# Nanobody mutations against a Moraxellaceae adenylate/guanylate cyclase family protein

Target sequence: MKAFFSLIDRMNQHPDQQPQLETMVWDVFGCEKAVFALDMSGFSLTVRRQGILAYLRKIRRMQALALPVLRRHDGDLVKCDADNLMVVFSDCNHGVRAALDVMAACAADGLPVSIGLDFGRILLIPDADCYGDAVNLAYKLGEDLARAGEILVTDAVQQRLDPQTFRVERQHLSVSGLELDVWRINPAIVP

Starting nanobody (VHH): QVQLVESGGGLVQPRGSLRLSCAASGFTFSRSLISWYRQAPGKEREMVSTIDVGVGNTNYSDSVKGRFTISRDNAKNTVYLHMNSLKPEDTAVYYCNAIYRGENPWGQGTQVTVSS

Modelled complex:
Amino acid sequence: MKAFFSLIDRMNQHPDQQPQLETMVWDVFGCEKAVFALDMSGFSLTVRRQGILAYLRKIRRMQALALPVLRRHDGDLVKCDADNLMVVFSDCNHGVRAALDVMAACAADGLPVSIGLDFGRILLIPDADCYGDAVNLAYKLGEDLARAGEILVTDAVQQRLDPQTFRVERQHLSVSGLELDVWRINPAIVP
Amino acid sequence: QVQLVESGGGLVQPRGSLRLSCAASGFTFSRSLISWYRQAPGKEREMVSTIDVGVGNTNYSDSVKGRFTISRDNAKNTVYLHMNSLKPEDTAVYYCNAIYRGENPWGQGTQVTVSS
């Protein structure tokens, strides 16, 4: 993290070196990944009604259920922020299978979650954070657009899925006047 | 095959000096960020120093700043850690780490022991 932002700060300090430094940042941190964003949205009422410790217990139960599943599907945990998980996968099929399995495990324990995925070029700082349009859109899908129990994916993810394994339903969503091509994963195909 | 091989560890007296080497192979050395980490018994692994190999920018932890110097030799695909004014608190296993294309390989580590 410190080394990453040192390079970013140097771009501002040395505008003549900016193209070189941009290339270096992309060479070191740049990769293409499926970005997986899980949200336990709608829990503000839980804190109000049951208190902050009950909310924290639910977060830890979610993590205990989700993290082993994510690891089994070759997911790389980037960070946990309160009731959110950010994970990256090299393979969109692994990411969507993991999302289905996490959703099922959490539902069985009475923990409603929502999940969004996008695929694209990101800057990945291992075990710390990641940045990119795919990160922003995955969070938008999981946190803002998906309802509890839903898995939403972008067209970039949908195009990379095995159609014999996953069933998807196109969604027509508009955000701030922009139409998004988004797909909902149908959990009924989980054997 | 990505490899990072540390060498140069050993036993040294306080205020002594030591040079560690990290030989890298299997990835584009000039497009990577190479770091030294250390882990003392019972403690968590901590960053010591970092170099972005392409442009040569360096960073140091506060605990080693002014005493340690990180450098690179592009012809040998090797990063060095020059450790001066060594203290017993510098006793640890020193690990080489790289970041390249978001991947984060580690070396096996080399022991540095500063006698009291």

The target is an adenylate/guanylate cyclase family protein from Moraxellaceae, or possibly one domain of it. The site is mostly helical, with nonpolar A3, L7, L21, M24, V25, V28 and F29 alongside polar R10, Q20 and D27. The target also contributes K33 from a strand and P126 from a loop.

Numbering is sequential along each chain and follows no antibody scheme. Each variant is made from the best design so far, called the parent, and compared with it. All structures and binding outcomes here come from computation, not measurement.

1. G54L+N57E, in CDR2, ranks worse than the starting design. Glycine 54 only grazes target M24, whereas leucine lies against R10, L21 and M24. Glutamate 57 replaces the asparagine's hydrogen bond to target R10 with a salt bridge. Binder D52 also pairs with R10 but leaves target L7 and M24, and binder L33 loses target V28. The lost packing may outweigh the new charge pairs, and neither mutation is kept.

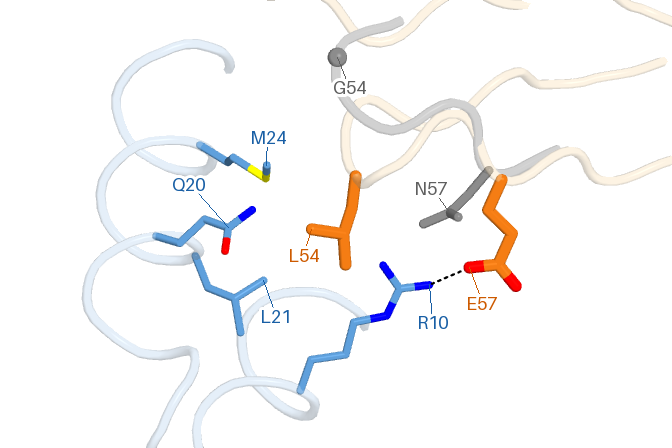
G54L+N57E near target R10, Q20, L21 and M24, with the old binder laid onto the new pose, old side chains in gray, new ones in orange and target residues in blue. Here and below, any dashes link polar atoms that lie close in one sampled model; the text counts only contacts that most of the models share.

2. R31K, in CDR1, is predicted to bind more tightly. Arginine rests against target D27 and forms a salt bridge with it; lysine keeps the contact and the positive charge, but the bridge is absent from the model. The contacts do not explain the gain. R31K is carried forward in the new parent.

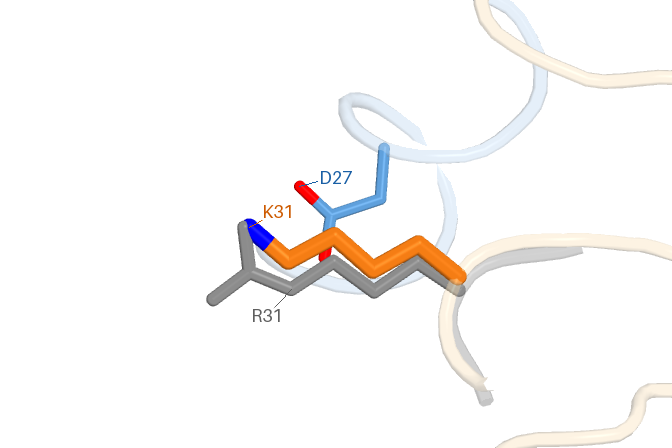
R31K beside target D27.

3. D52W+Y100H is superior to the parent by the score. In this parent, CDR2 residue D52 lies against target M24 alone, while tryptophan spreads across A3, L7, M24, V25, V28 and F29. Binder V55 also gains target Q20. In CDR3, position 100 only brushes target D27 and V28 as either residue. A broad ring plausibly suits the nonpolar patch better than a carboxylate, which is costly to take out of water, though this variant cannot separate the mutations. Both join R31K in the parent.

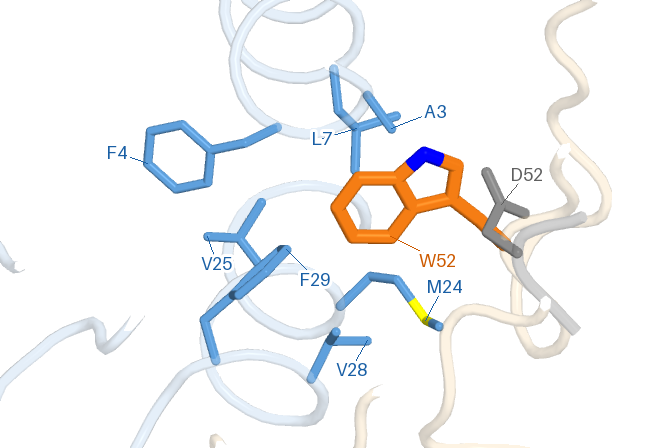
D52W among target A3, F4, L7, M24, V25, V28 and F29.

4. S32F+G102P ranks far worse. In the parent, S32 of CDR1 lightly touches target M24 and V28, and G102 of CDR3 makes a backbone hydrogen bond with the V28 backbone. The variant cannot be placed reliably on the target, so its contacts are unknown. Proline lacks an amide hydrogen and restricts the backbone, which could break that bond, while phenylalanine may be too bulky for position 32.

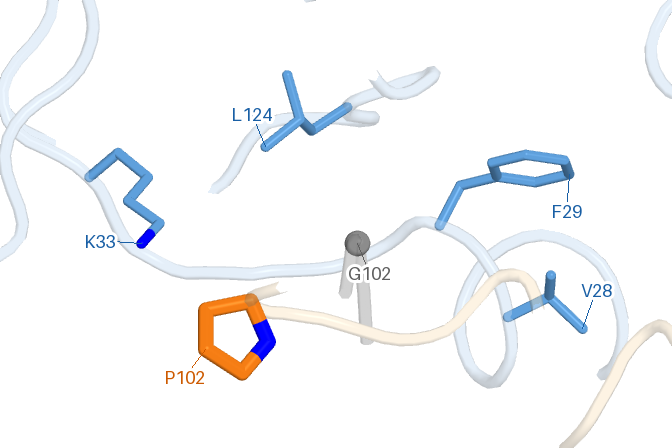
G102P laid onto the earlier design's pose, near target V28, F29, K33 and L124.

5. With W52F+I99P, predicted binding is much weaker. The parent's W52 covers the nonpolar helical patch, and its I99, in CDR3, sits against target V28, F29 and P126. No dependable complex emerges for the variant. Phenylalanine offers less surface than tryptophan and proline may distort CDR3, so either or both could be responsible.

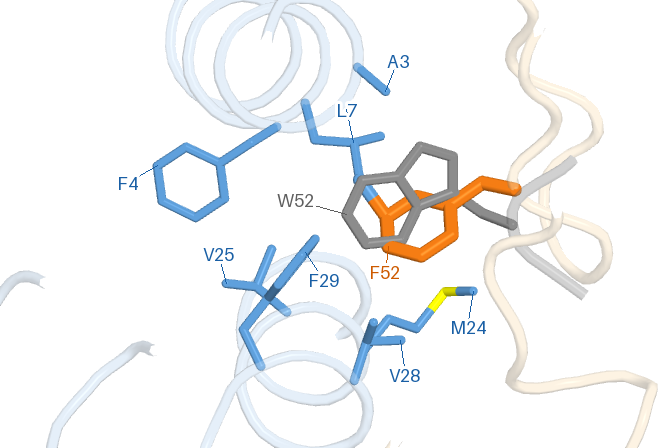
W52F with target residues including L7, M24, V28 and F29.

6. I34M, in CDR1, ranks about the same as the parent. Neither isoleucine nor methionine makes a consistent contact with the target here. Exchanging similar nonpolar side chains outside the contact surface probably leaves the interface much as it is, and the parent keeps I34.

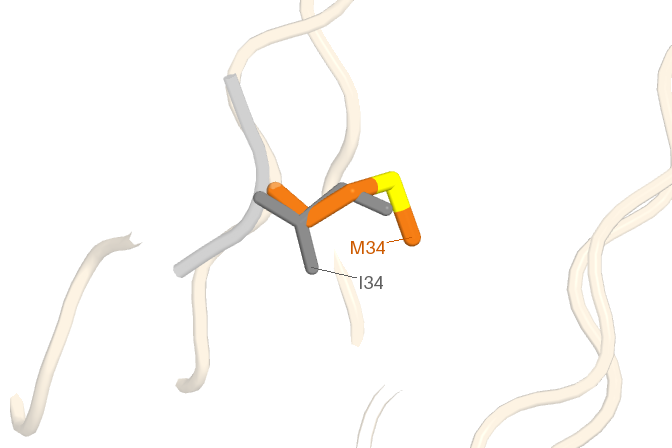
I34M, with no target residue close enough to be drawn.

7. K31A+R101I is far inferior by the score. The parent's K31 leans on target D27, and its R101, in CDR3, forms backbone-to-backbone hydrogen bonds with target D27 and V28. The variant's binding position is uncertain. Alanine removes most of the side chain that meets D27, and isoleucine, which branches close to the main chain, may disfavor the loop shape those bonds need. Both also remove positive charge near an acidic residue.

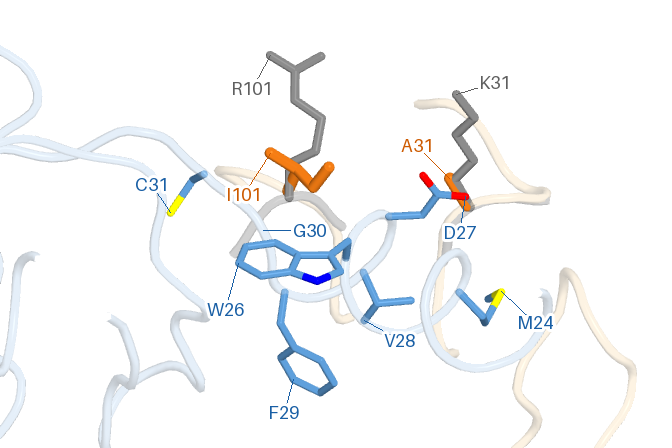
K31A+R101I laid onto the earlier design's pose, near target M24, D27, V28 and their neighbors.

8. R101I+N104A, both in CDR3, is predicted to bind much more weakly. This time binder K31 stays, and the second mutation shortens N104, which meets target P126 in the parent. Again the model gives no trustworthy placement. R101I is common to this variant and the previous one, which casts suspicion on it without isolating its effect.

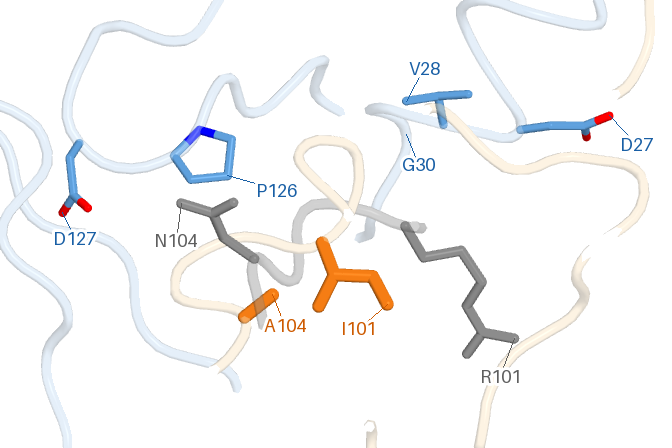
R101I+N104A laid onto the earlier design's pose, with target D27, V28, G30, P126 and D127.

9. W52M ranks worse than the parent. Methionine still reaches target L7, M24 and V28 but gives up A3, V25 and F29. Elsewhere, binder L33 loses target V28 and binder V55 loses target Q20. Because this mutation stands alone, it shows that the predictions prefer tryptophan here. Nonpolar character alone seems insufficient: a wide, rigid ring probably covers the patch better than a slender, flexible chain.

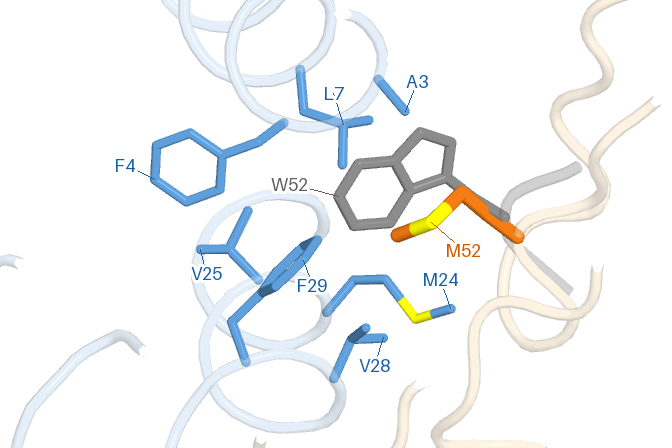
W52M facing target A3, F4, L7, M24, V25, V28 and F29.

10. By the score, L33N+I99G is far inferior. Both original side chains, one in CDR1 and one in CDR3, press against target V28, and I99 also meets F29 and P126. The variant has no reliably modelled complex. A polar amide at one position and no side chain at the other would be expected to strip nonpolar cover from V28, though each mutation's share is unknown.

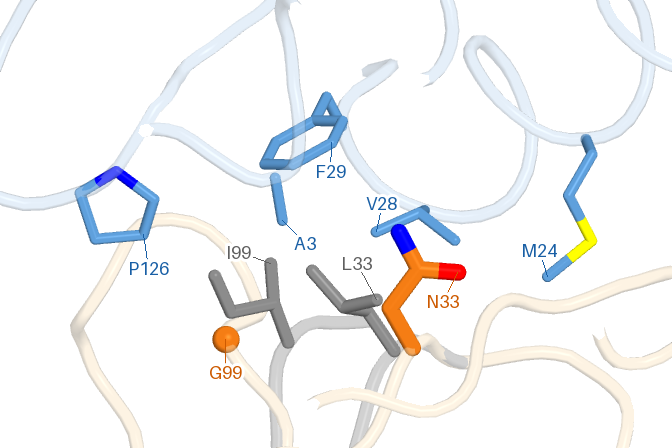
L33N+I99G laid onto the earlier design's pose, near target A3, M24, V28, F29 and P126.

11. K31M+I99N ranks far worse. Methionine removes the charge from the binder residue beside target D27, and asparagine puts a polar group where isoleucine meets target V28, F29 and P126. Those side chains offer an amide no hydrogen-bond partner, which may contribute to the decline. The variant's pose is too uncertain to check this.

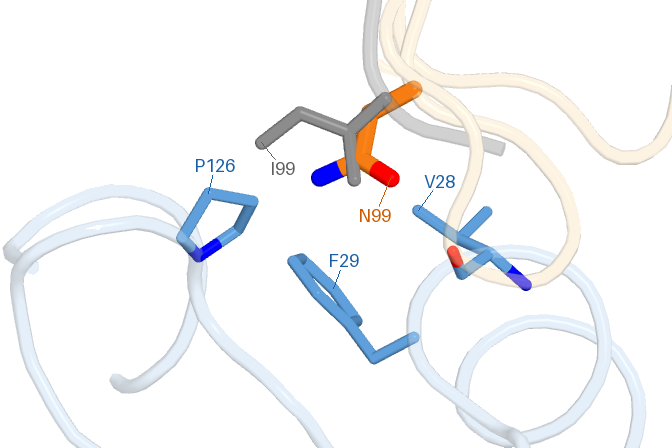
I99N with target V28, F29 and P126.

12. N57S+I99M is predicted to bind far more weakly. In the current parent, N57 lies against target L7, whereas serine only skims R10. Methionine 99 keeps the isoleucine's target partners, V28, F29 and P126, while binder W52 loses target V25. These modest changes do not fully explain so large a drop. Touching the same residues may not mean fitting them equally well.

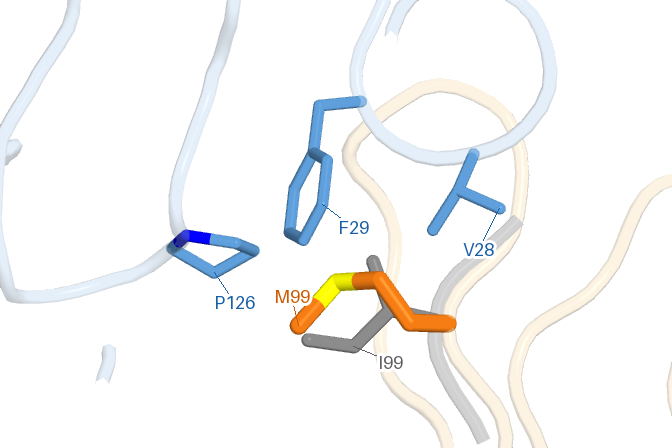
I99M beside target V28, F29 and P126.

13. L33A is roughly level with the parent by the score. Alanine still contacts target V28, as leucine does, although binder W52 slips away from target V25. A small nonpolar side chain therefore appears sufficient at this CDR1 position, and losing the V25 contact need not be costly. With no clear gain, the parent retains L33.

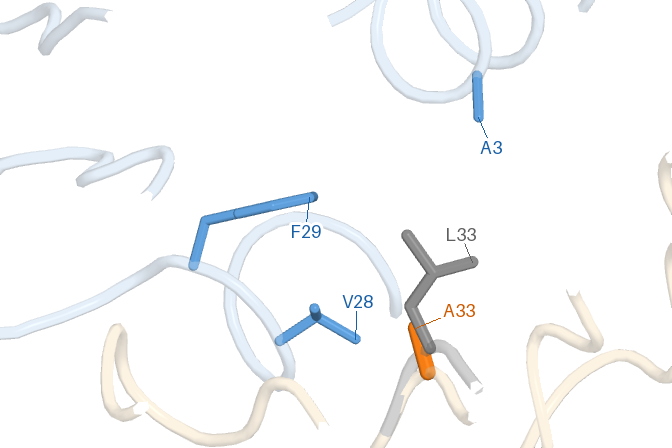
L33A near target A3, V28 and F29.

14. K31F+R101W ranks far worse than the parent. Large aromatic groups replace the lysine beside target D27 and the arginine whose backbone bonds to D27 and V28. No convincing bound arrangement is predicted. The rings may crowd this edge of the site, or the loss of positive charge near D27 may matter.

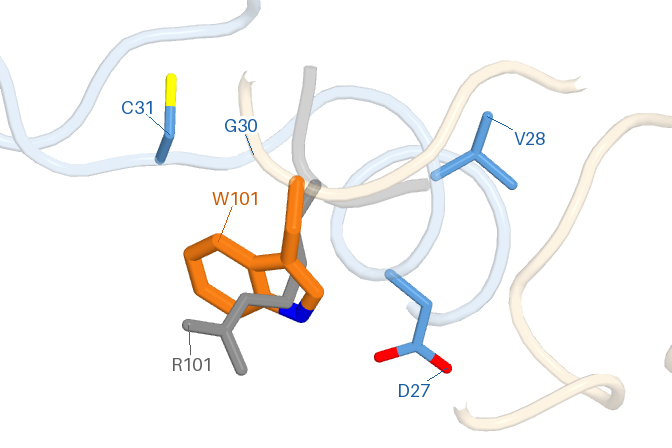
R101W laid onto the earlier design's pose, by target D27, V28, G30 and C31.

15. For G54H+N57R, in CDR2, predicted binding is much weaker. Histidine gains a hydrogen bond to target D27, where glycine merely brushes M24. Arginine 57 trades the asparagine's contact with target L7 for one with R10, bringing like charges together. Binder R101 also loses its backbone bond to D27, and binder W52 loses target V25. Repulsion and the disturbed backbone pairing plausibly cost more than the new hydrogen bond returns.

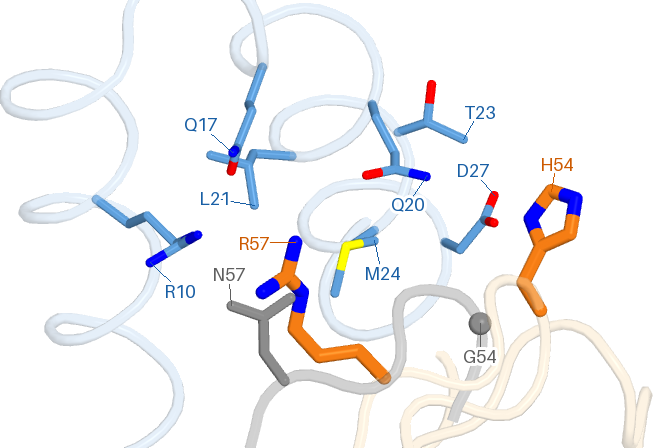
G54H+N57R with target residues including R10, L21, M24 and D27.

16. S32D+T50N is far inferior to the parent by the score. Both parent residues touch the target only lightly, S32 of CDR1 at M24 and V28, and T50 of CDR2 at A3. The variant cannot be positioned with confidence, and those faint contacts explain little. One possibility is that a carboxylate or an amide is poorly tolerated so close to the nonpolar patch.

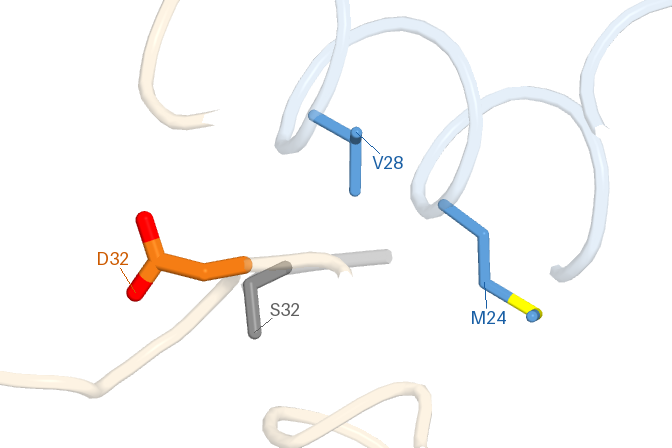
S32D near target M24 and V28.

17. H100N+N104Y, in CDR3, ranks worse. Asparagine 100 makes the same glancing contact with target D27 and V28 as histidine, and tyrosine 104 rests on target P126 as asparagine does. Aromatic rings often stack well on proline, but this pair brings no net benefit, and the unchanged contacts leave the decline unexplained.

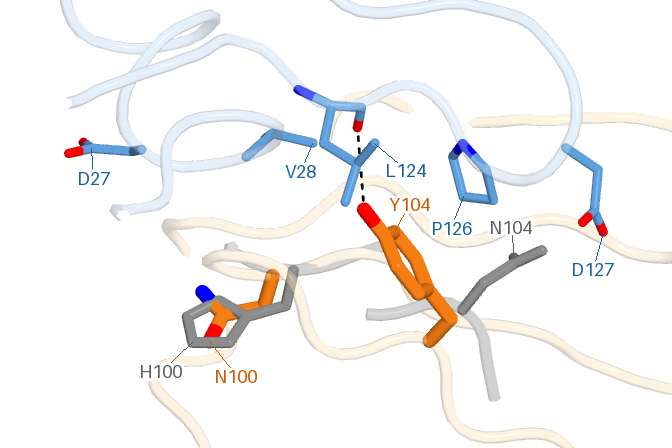
H100N+N104Y with target D27, V28, L124, P126 and D127.

18. V55R+I99N is predicted to bind much more weakly. The parent's V55, in CDR2, sits against target Q20 and M24, and its I99 against V28, F29 and P126. Both compact nonpolar residues become charged or polar, and the resulting complex is too uncertain to interpret. I99N fares similarly in variant 11, which suggests a mismatch at that position, although V55R could also contribute.

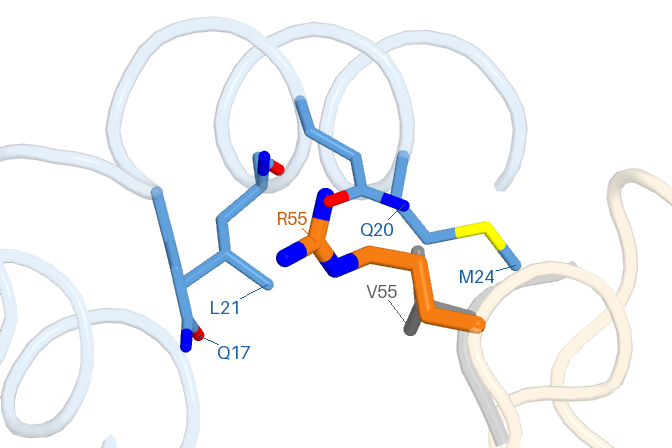
V55R laid onto the earlier design's pose, near target Q17, Q20, L21 and M24.

The best design overall is variant 3, which carries R31K+D52W+Y100H. It ranks far better than the starting nanobody, and its interface is predicted with confidence.

Final sequence: QVQLVESGGGLVQPRGSLRLSCAASGFTFSKSLISWYRQAPGKEREMVSTIWVGVGNTNYSDSVKGRFTISRDNAKNTVYLHMNSLKPEDTAVYYCNAIHRGENPWGQGTQVTVSS

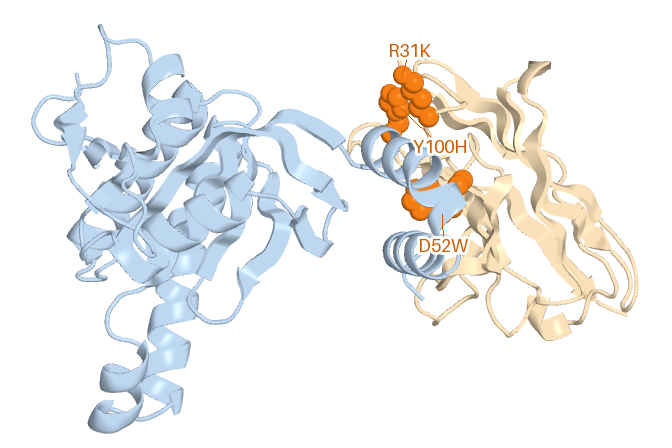
The whole final complex, with the target in pale blue, the binder in pale orange and the side chains that differ from the start as orange spheres.

Against this target, the predictions favor a binder that covers the nonpolar helical surface around M24, V28 and F29. Binder position 52 does best with tryptophan, which spans those residues along with A3, L7 and V25, and outranks methionine in a direct comparison. Isoleucine is favored at binder position 99, linking target V28 and F29 to P126. Every variant that replaces it ranks far worse, even with methionine, though each also carries a second mutation. Binder position 33 accepts leucine or alanine against target V28.

Around this core, the favored design pairs the backbone of R101 with target D27 and V28, and that of G102 with V28. Lysine is preferred to arginine at binder position 31, beside target D27. Binder V55 meets target Q20 and M24, N57 meets L7, and N104 meets P126, while the separate contribution of binder H100 is unknown.

The warnings come mostly from paired mutations and are correspondingly less certain. The predictions disfavor variants with proline at binder position 99 or 102, bulky nonpolar residues at 101, new polar or charged groups facing the nonpolar patch, or a positive charge next to target R10. They also give no reward for a new salt bridge or hydrogen bond when it comes with a loss of existing packing or backbone pairing.